Student: The target is the PB1 domain of rice auxin-responsive protein IAA9: ANYVKVKKEGDAIGRKVDLALHSSYDELAATLARMFPTNDHQGEKKMANDDHGDAAGPVVTYEDGDGDWMLVGDVPWDDFARSVKRLKILG

The starting antibody Fv is: VH: QVQLQQPGAELVMPGASVKLSCKASGYDFTRYTYHWVKQRPGEGLEWIGEIIPVLDKINDNQKFKGKATLTVDKSSSTAYMQLSSLTSEDSAVYYCARNRAPSWGGNEIKYWGQGTSVTVSS VL: DIQMTQSPSSLSASLGGKVTITCKASQDISNYLAWYQHKPGKGPRLLIHYASTLQPGIPSRFSGSGSGRDYSFSISNLEPVDIATYYCLQSYSGRTFGAGTKLELK

The predicted pose of the binder on its target:
């Protein structure tokens, strides 16, 4: 098990993700989407720029082992999984 | 469509500074990482650095430390690069570019401006 | 700093032919390598990211492969619109472009 705390900006309570169950950023993204569903059944904002890289979704950041905040996806998955201390979902 | 607008040309004096602008269209300015790339006449592309607005963080190519200063203005959706102490070595086309964050395992610079041609003249 | 050695610096090829361009990194970059097409007067165009993933809208005659330090890019069935300079870009640590390969037609 490799639990990291995940908090959405504006939420009072964090949750945990077991990174040991994940082997890629795609798997992590799917988990975060289920864990923090958008509250926009009234009209989800859609990005019309690009089918793949610009799909609508929150920006996710992480704190590395040195306390620096980084964008999720900036480094190879294995480096990220070894260094991540916690995740923050923005906006 | 995502677009990055740069002025076409700047003519500047040696020893001066110039601040290059890169205006992004759309709502999502802070959801992108912004990059600057240099190309001297007849030469290849050279990455200068990136600025990550959501983190207020800059990652620079050390070669350009002291030469290039990256900033953003979130209210006007504009990225800037200031070049200082200009010499003829700084005469080049400068591109701004961006990629959506988060990158999710391999996203890369995708959207490019048309470049600004900077000429440092005597 | 990661250096990228791109070969060759220029190529001449016939329409309908195939060309291959290589990039070698100074260290393992774990497929964090992209390929760009650059034509004069325009910004570069992303063709391939993560070594082999073709961007939407890019024809399948473009391909990329490789791993570790050694990466290749190919264009098959060459067309006149493919005349350009091509660059690899590593993004494992910072970003480093290869020196570029200028493609010309015979």

Tutor: Every structure and every effect on binding discussed here is predicted by computation, not measured.

Student: Numbering each chain sequentially, what happens with VH Y27G, Y32N and G105F?

Tutor: This variant is predicted to destabilize the complex strongly. In the parent sequence, VH Tyr27 has no stable contact, VH Tyr32 grazes target Asp54, and VH Gly105 brushes target Tyr25 and Gly73. The variant has no reliable pose, and those faint contacts don't explain why. The parent stays.

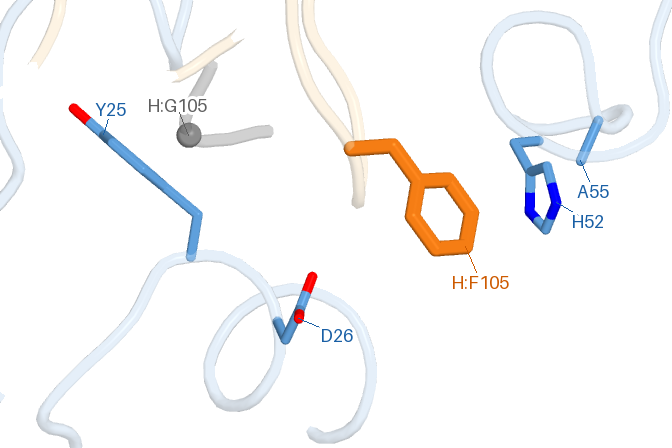
VH G105F, overlaid on the parent's pose near Tyr25 and Asp26, with the old side chain gray, the new one orange and target residues blue. These views use one predicted model apiece and draw its polar contacts as dashes; the text counts only contacts that most of the models share.

Student: What about VH W104F and G105V with VL S91D?

Tutor: Together they are predicted to be neutral, so none is kept. VH Trp104 lies against target Tyr25, Ala29, Val60 and Val72. In a shifted pose, phenylalanine retains these and adds Leu28 and Leu32, suggesting that this hydrophobic patch accepts a smaller ring. VH Val105 only skims the target, and VL Asp91 loses serine's faint contact with target Asp74.

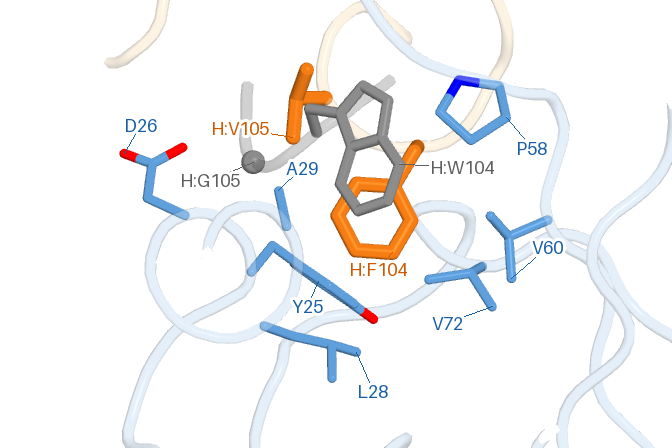
VH W104F and G105V near Tyr25, Ala29 and Val72, with the parent overlaid on the new pose.

Student: And VH L55F with G105L?

Tutor: The pair is predicted to be deleterious and is dropped. VH Leu55, in CDR-H2, rests on target Thr61, Trp69, Met70 and Leu71. A rigid ring may fit those strands less well, but the variant's pose is uncertain, and VH Leu105 could equally be responsible.

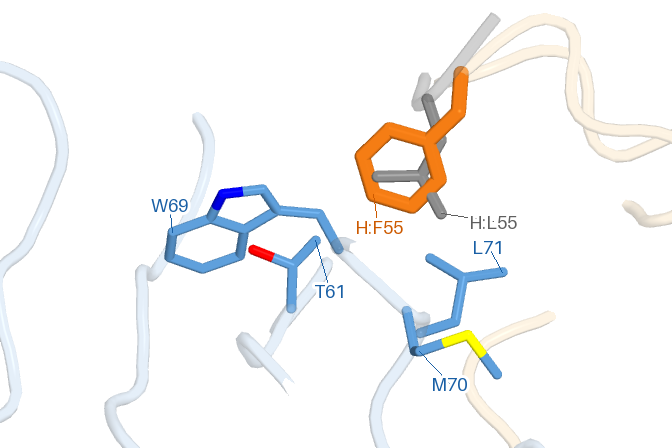
VH L55F beside Thr61, Trp69, Met70 and Leu71.

Student: How do VH K57V and W104Y fare?

Tutor: They are predicted to destabilize the complex, so the parent stands. The pose moves, and VH Tyr104 touches target Tyr25, Ala29 and Leu32 but gives up Val60 and Val72. Its hydroxyl may suit that nonpolar patch poorly. However, VH Val57 also loses lysine's light contact with target Trp69 and Met70, so the cause is unresolved.

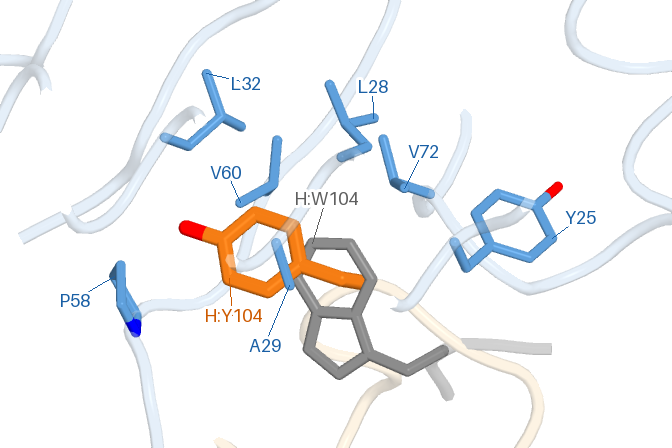
VH W104Y near Tyr25, Ala29, Val60 and Val72.

Student: What do VH R100K and G105S do?

Tutor: They are predicted to stabilize the complex, and both enter the parent sequence. In CDR-H3, VH Arg100 lies against target Gly53 and Asp54, hydrogen bonding to the latter's backbone, whereas lysine only grazes that loop. VH Ser105 gains a hydrogen bond to target Asp26, which glycine has no side chain to make. That may outweigh the loss, though neither swap appears alone.

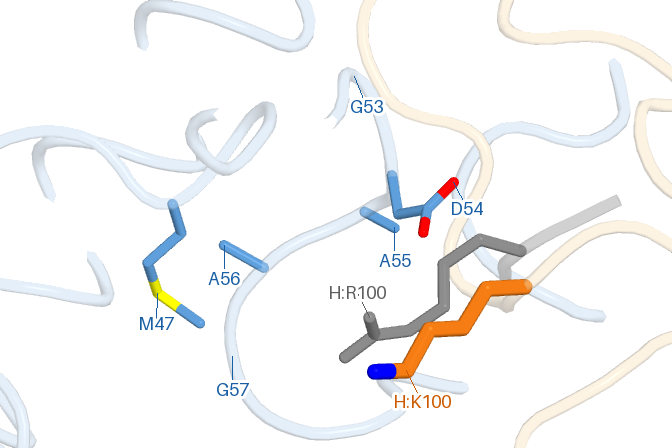
VH R100K beside Gly53, Asp54 and Ala55.

Student: What about VH I52L and K100L with VL Y32L?

Tutor: The predicted effect is neutral, and the parent is retained. The leucines at VH 52 and VL 32 preserve contacts with target Leu71 and Pro76, respectively, while VH Leu100 settles against target Gly53. VH Glu50 no longer sits near the like-charged target Asp74, but VH Leu55 loses target Leu71, so gains and losses may cancel.

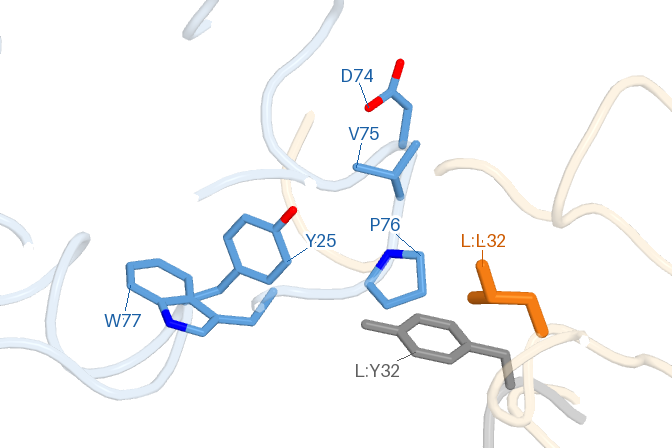
VL Y32L near Asp74, Val75 and Pro76.

Student: And VH K57R, S105F and N107H?

Tutor: This combination is predicted to be neutral and is not kept. VH Phe105 trades the bond to target Asp26 for the hydrophobic patch, taking over target Tyr25 and Val72 from VH Trp104 as the pose shifts. VH His107 exchanges a hydrogen bond to target Asn49 for one to the Val72 backbone, and VH Arg57 leans on target Met70. A large residue can therefore fit at VH 105, in a different arrangement.

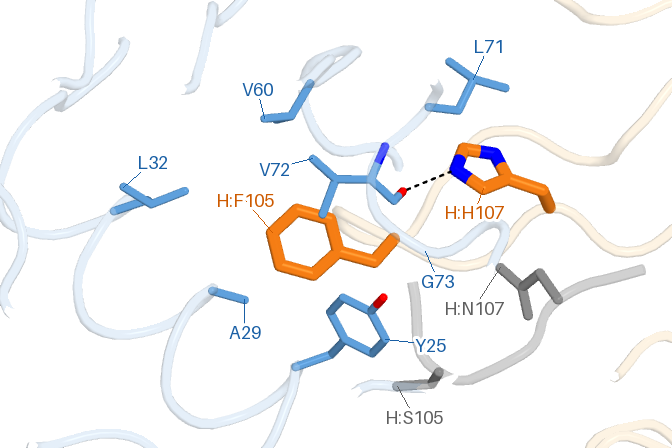
VH S105F and N107H near Tyr25, Leu71 and Val72, with the parent overlaid on the new pose.

Student: What comes of VH K57L, N107F and K110T?

Tutor: A deleterious effect is predicted, leaving the parent in place. VH Lys110 makes a salt bridge with target Asp54 and a hydrogen bond to the His52 backbone, and threonine makes neither. VH Phe107 covers target Gly73 through Pro76 but forfeits the Asn49 bond, while VH Leu57 remains peripheral. The added packing probably fails to repay the lost polar contacts.

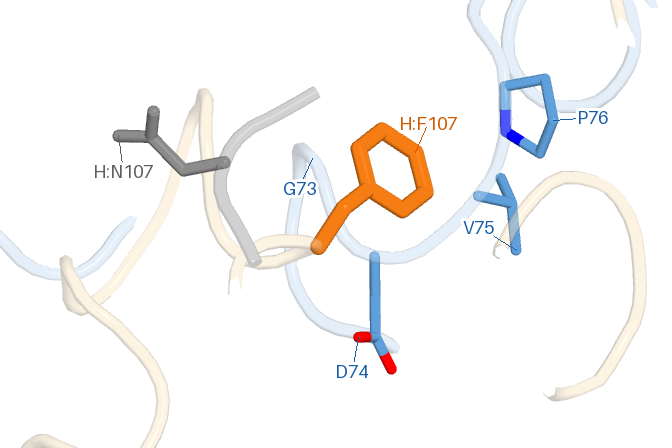
VH N107F along Gly73 through Pro76, with the parent overlaid on the new pose.

Student: How about VH A101Q and N107E with VL Y92E?

Tutor: These are predicted to be strongly deleterious and are discarded. In the parent, VH Ala101 nestles against target Val59 and Leu71, VH Asn107 bonds to target Asn49, and VL Tyr92 touches target Pro76. No dependable pose emerges for the variant. Repulsion between the new glutamates and this aspartate-rich surface is plausible, as is crowding by the glutamine.

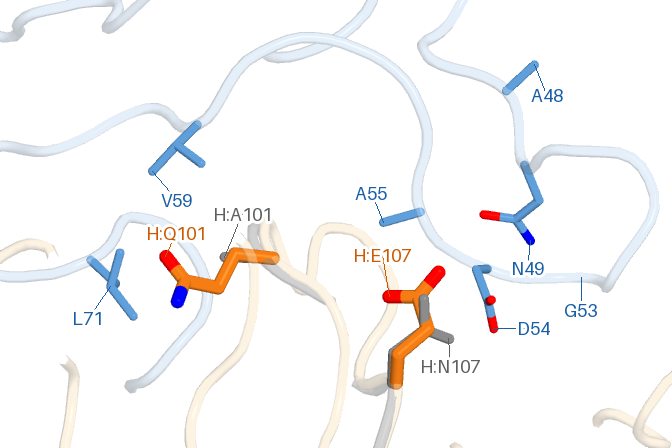
VH A101Q and N107E near Asn49, Val59 and Leu71.

Student: What does VL Y32F do alone?

Tutor: It is predicted to be beneficial and is carried forward. In CDR-L1, tyrosine contacts target Pro76, whereas phenylalanine spreads over Asp74, Val75 and Pro76. Removing the hydroxyl may let the ring sit closer to this loop. VH Glu50 also leaves the vicinity of target Asp74, though that happens in the neutral variant with VL Leu32 too.

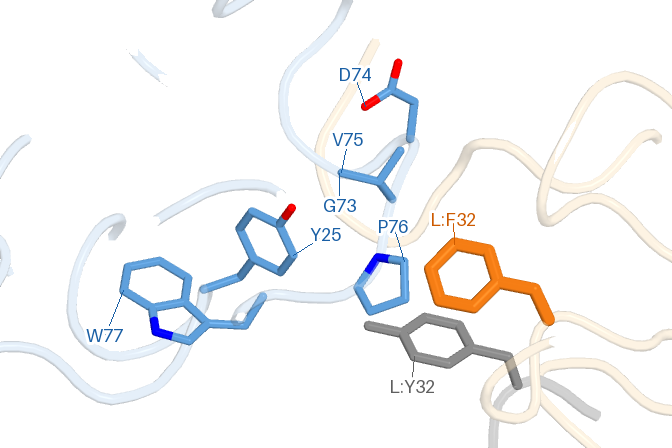
VL Y32F beside Asp74, Val75 and Pro76.

Student: And VH Y32I, V54P and A101L?

Tutor: The complex is predicted to be greatly destabilized, so the parent remains. VH Val54 touches target Leu90, while VH Tyr32 and Ala101 now contribute little direct contact. Proline might distort CDR-H2, or leucine might crowd CDR-H3, but the variant's placement is too uncertain to tell.

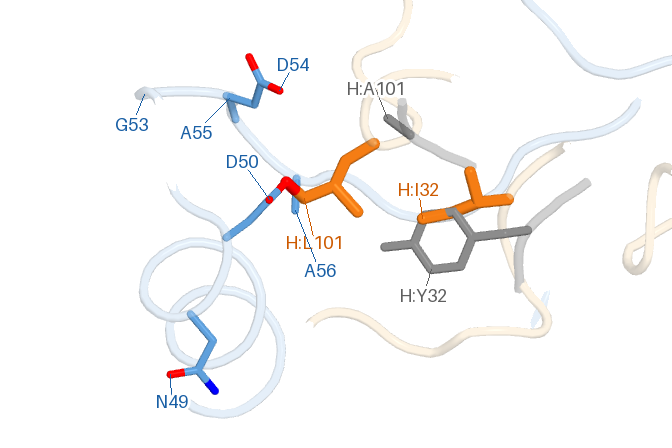
VH A101L and Y32I near Asn49, Gly53 and Asp54.

Student: What about VH Y27F, R31Y and W104V?

Tutor: They are predicted to be highly deleterious and are set aside. VH Trp104 now fills the hydrophobic patch and shares a backbone hydrogen bond with target Val72. Valine, perhaps too short, keeps only target Tyr25 as the pose shifts. VH Tyr31 also abandons arginine's bond to the target Gly57 backbone and moves to Leu90 and Gly91. Neither residue at VH 27 makes lasting contact.

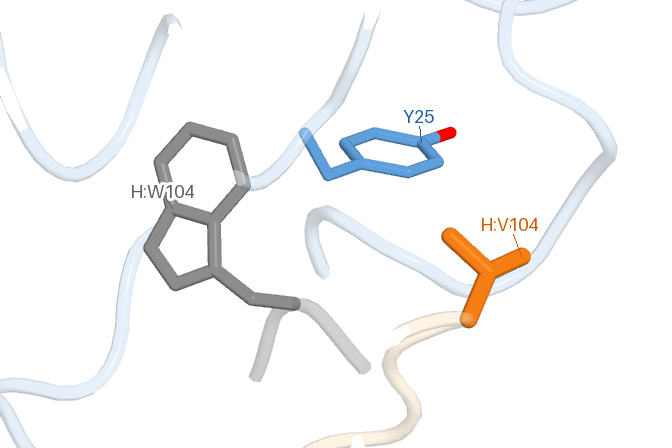
VH W104V beside Tyr25, with the parent overlaid on the new pose.

Student: How does VH W104L fare with VL S30R and Y92S?

Tutor: This variant is predicted to stabilize the complex and becomes the parent sequence. VH Leu104 covers less than tryptophan but holds target Leu28, Ala29, Val60 and Val72, keeps the Val72 backbone bond and adds Pro58. Nearby, VH Ser103 gains a bond to the target Pro58 backbone, and VH Ser105 regains target Asp26. VL Ser92 loses tyrosine's hydrogen bond to target Asp79, but VL Arg30 forms a salt bridge there, and both touch target Pro76. The credit cannot be divided among the swaps.

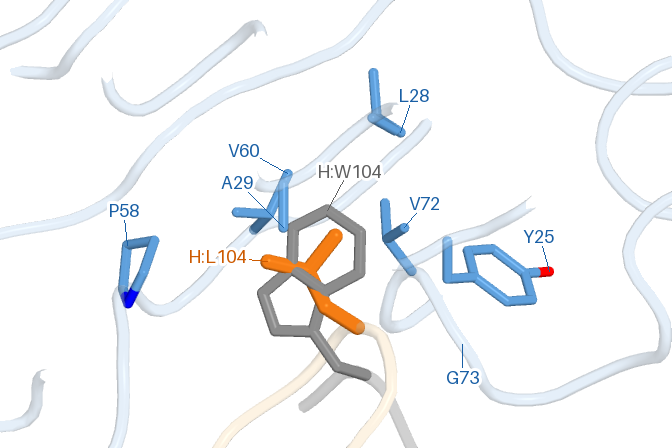
VH W104L among Leu28, Ala29, Pro58, Val60 and Val72.

Student: What happens with VL F32R?

Tutor: Strong destabilization is predicted, so phenylalanine stays. Its ring lies on target Val75 and Pro76, whereas arginine merely brushes Val75. VH Ser103 and Leu104 lose some packing as well. Despite the nearby aspartates, this position seems to need an uncharged, hydrophobic surface.

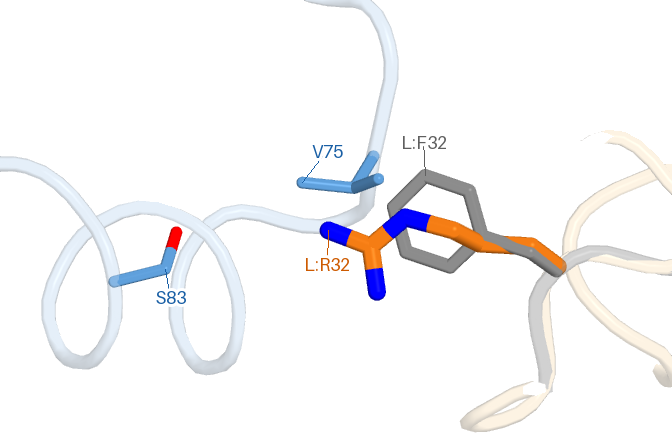
VL F32R near Val75 and Ser83, with the parent overlaid on the new pose.

Student: And VH S103V?

Tutor: It is predicted to be severely deleterious, and serine is retained. VH Ser103 hydrogen bonds to the backbone of target Pro58 and Val60. Valine loses those bonds and only skims target Pro58 and Val72, while VH Leu104 slips off Pro58. The small hydroxyl-bearing side chain probably anchors CDR-H3 along the edge of this strand.

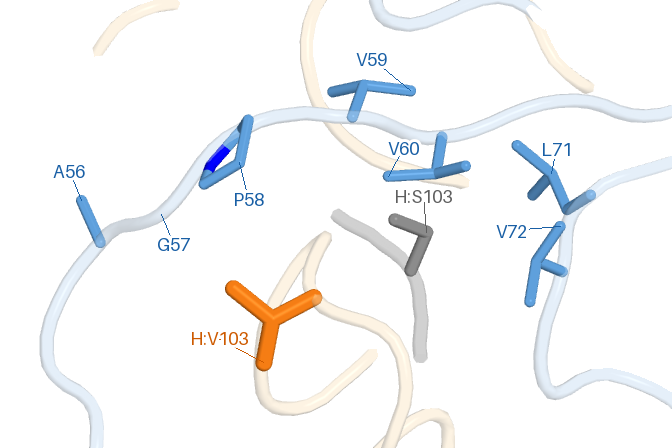
VH S103V near Pro58, Val60 and Val72.

Student: What about VH N107V?

Tutor: This swap is predicted to destabilize the complex and is not adopted. VH Asn107 now hydrogen bonds to the target Gly73 backbone. Valine touches that glycine but has no polar group to offer it. VH Ser103 and Leu104 also lose some packing, suggesting that the asparagine helps position the loop.

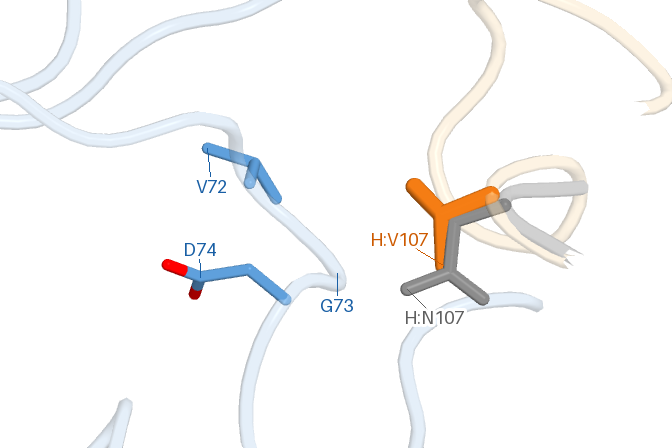
VH N107V beside Val72, Gly73 and Asp74.

Student: Which design is best overall?

Tutor: The one carrying VH R100K, W104L and G105S with VL S30R, Y32F and Y92S. It is predicted to form a far more stable complex than the starting antibody, with a confidently modelled interface.

Its sequence is: VH: QVQLQQPGAELVMPGASVKLSCKASGYDFTRYTYHWVKQRPGEGLEWIGEIIPVLDKINDNQKFKGKATLTVDKSSSTAYMQLSSLTSEDSAVYYCARNKAPSLSGNEIKYWGQGTSVTVSS VL: DIQMTQSPSSLSASLGGKVTITCKASQDIRNFLAWYQHKPGKGPRLLIHYASTLQPGIPSRFSGSGSGRDYSFSISNLEPVDIATYYCLQSSSGRTFGAGTKLELK

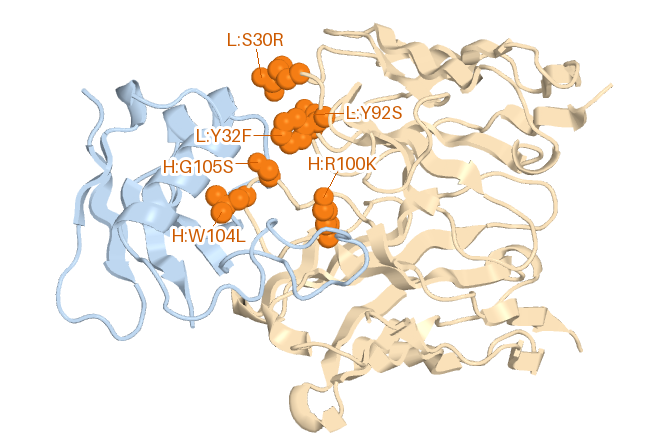
The final complex, with the target pale blue, the binder pale orange and side chains that differ from the start as orange spheres.

Student: So what does this target want from a binder?

Tutor: The predictions favor a hydrophobic residue at VH 104, such as leucine, tryptophan or phenylalanine, reaching target Ala29, Val60 and Val72. Around it they favor hydrogen bonding: VH Ser103 to the target Pro58 and Val60 backbone, VH Ser105 to target Asp26, and VH Asn107 to the target Gly73 backbone. VH Leu55 covers the target's strands around Leu71, and VL Phe32 covers target Val75 and Pro76. The best design also places VH Arg31 by the target Gly57 backbone and pairs VL Arg30 and VH Lys110 with target Asp79 and Asp51, respectively.

The predictions most clearly disfavor valine at VH 103 or 107 and arginine at VL 32. Less certainly, since the swaps come in groups, they argue against valine or tyrosine at VH 104, larger residues at VH 55 or 101, losing VH Lys110, and adding glutamates that face this acidic surface.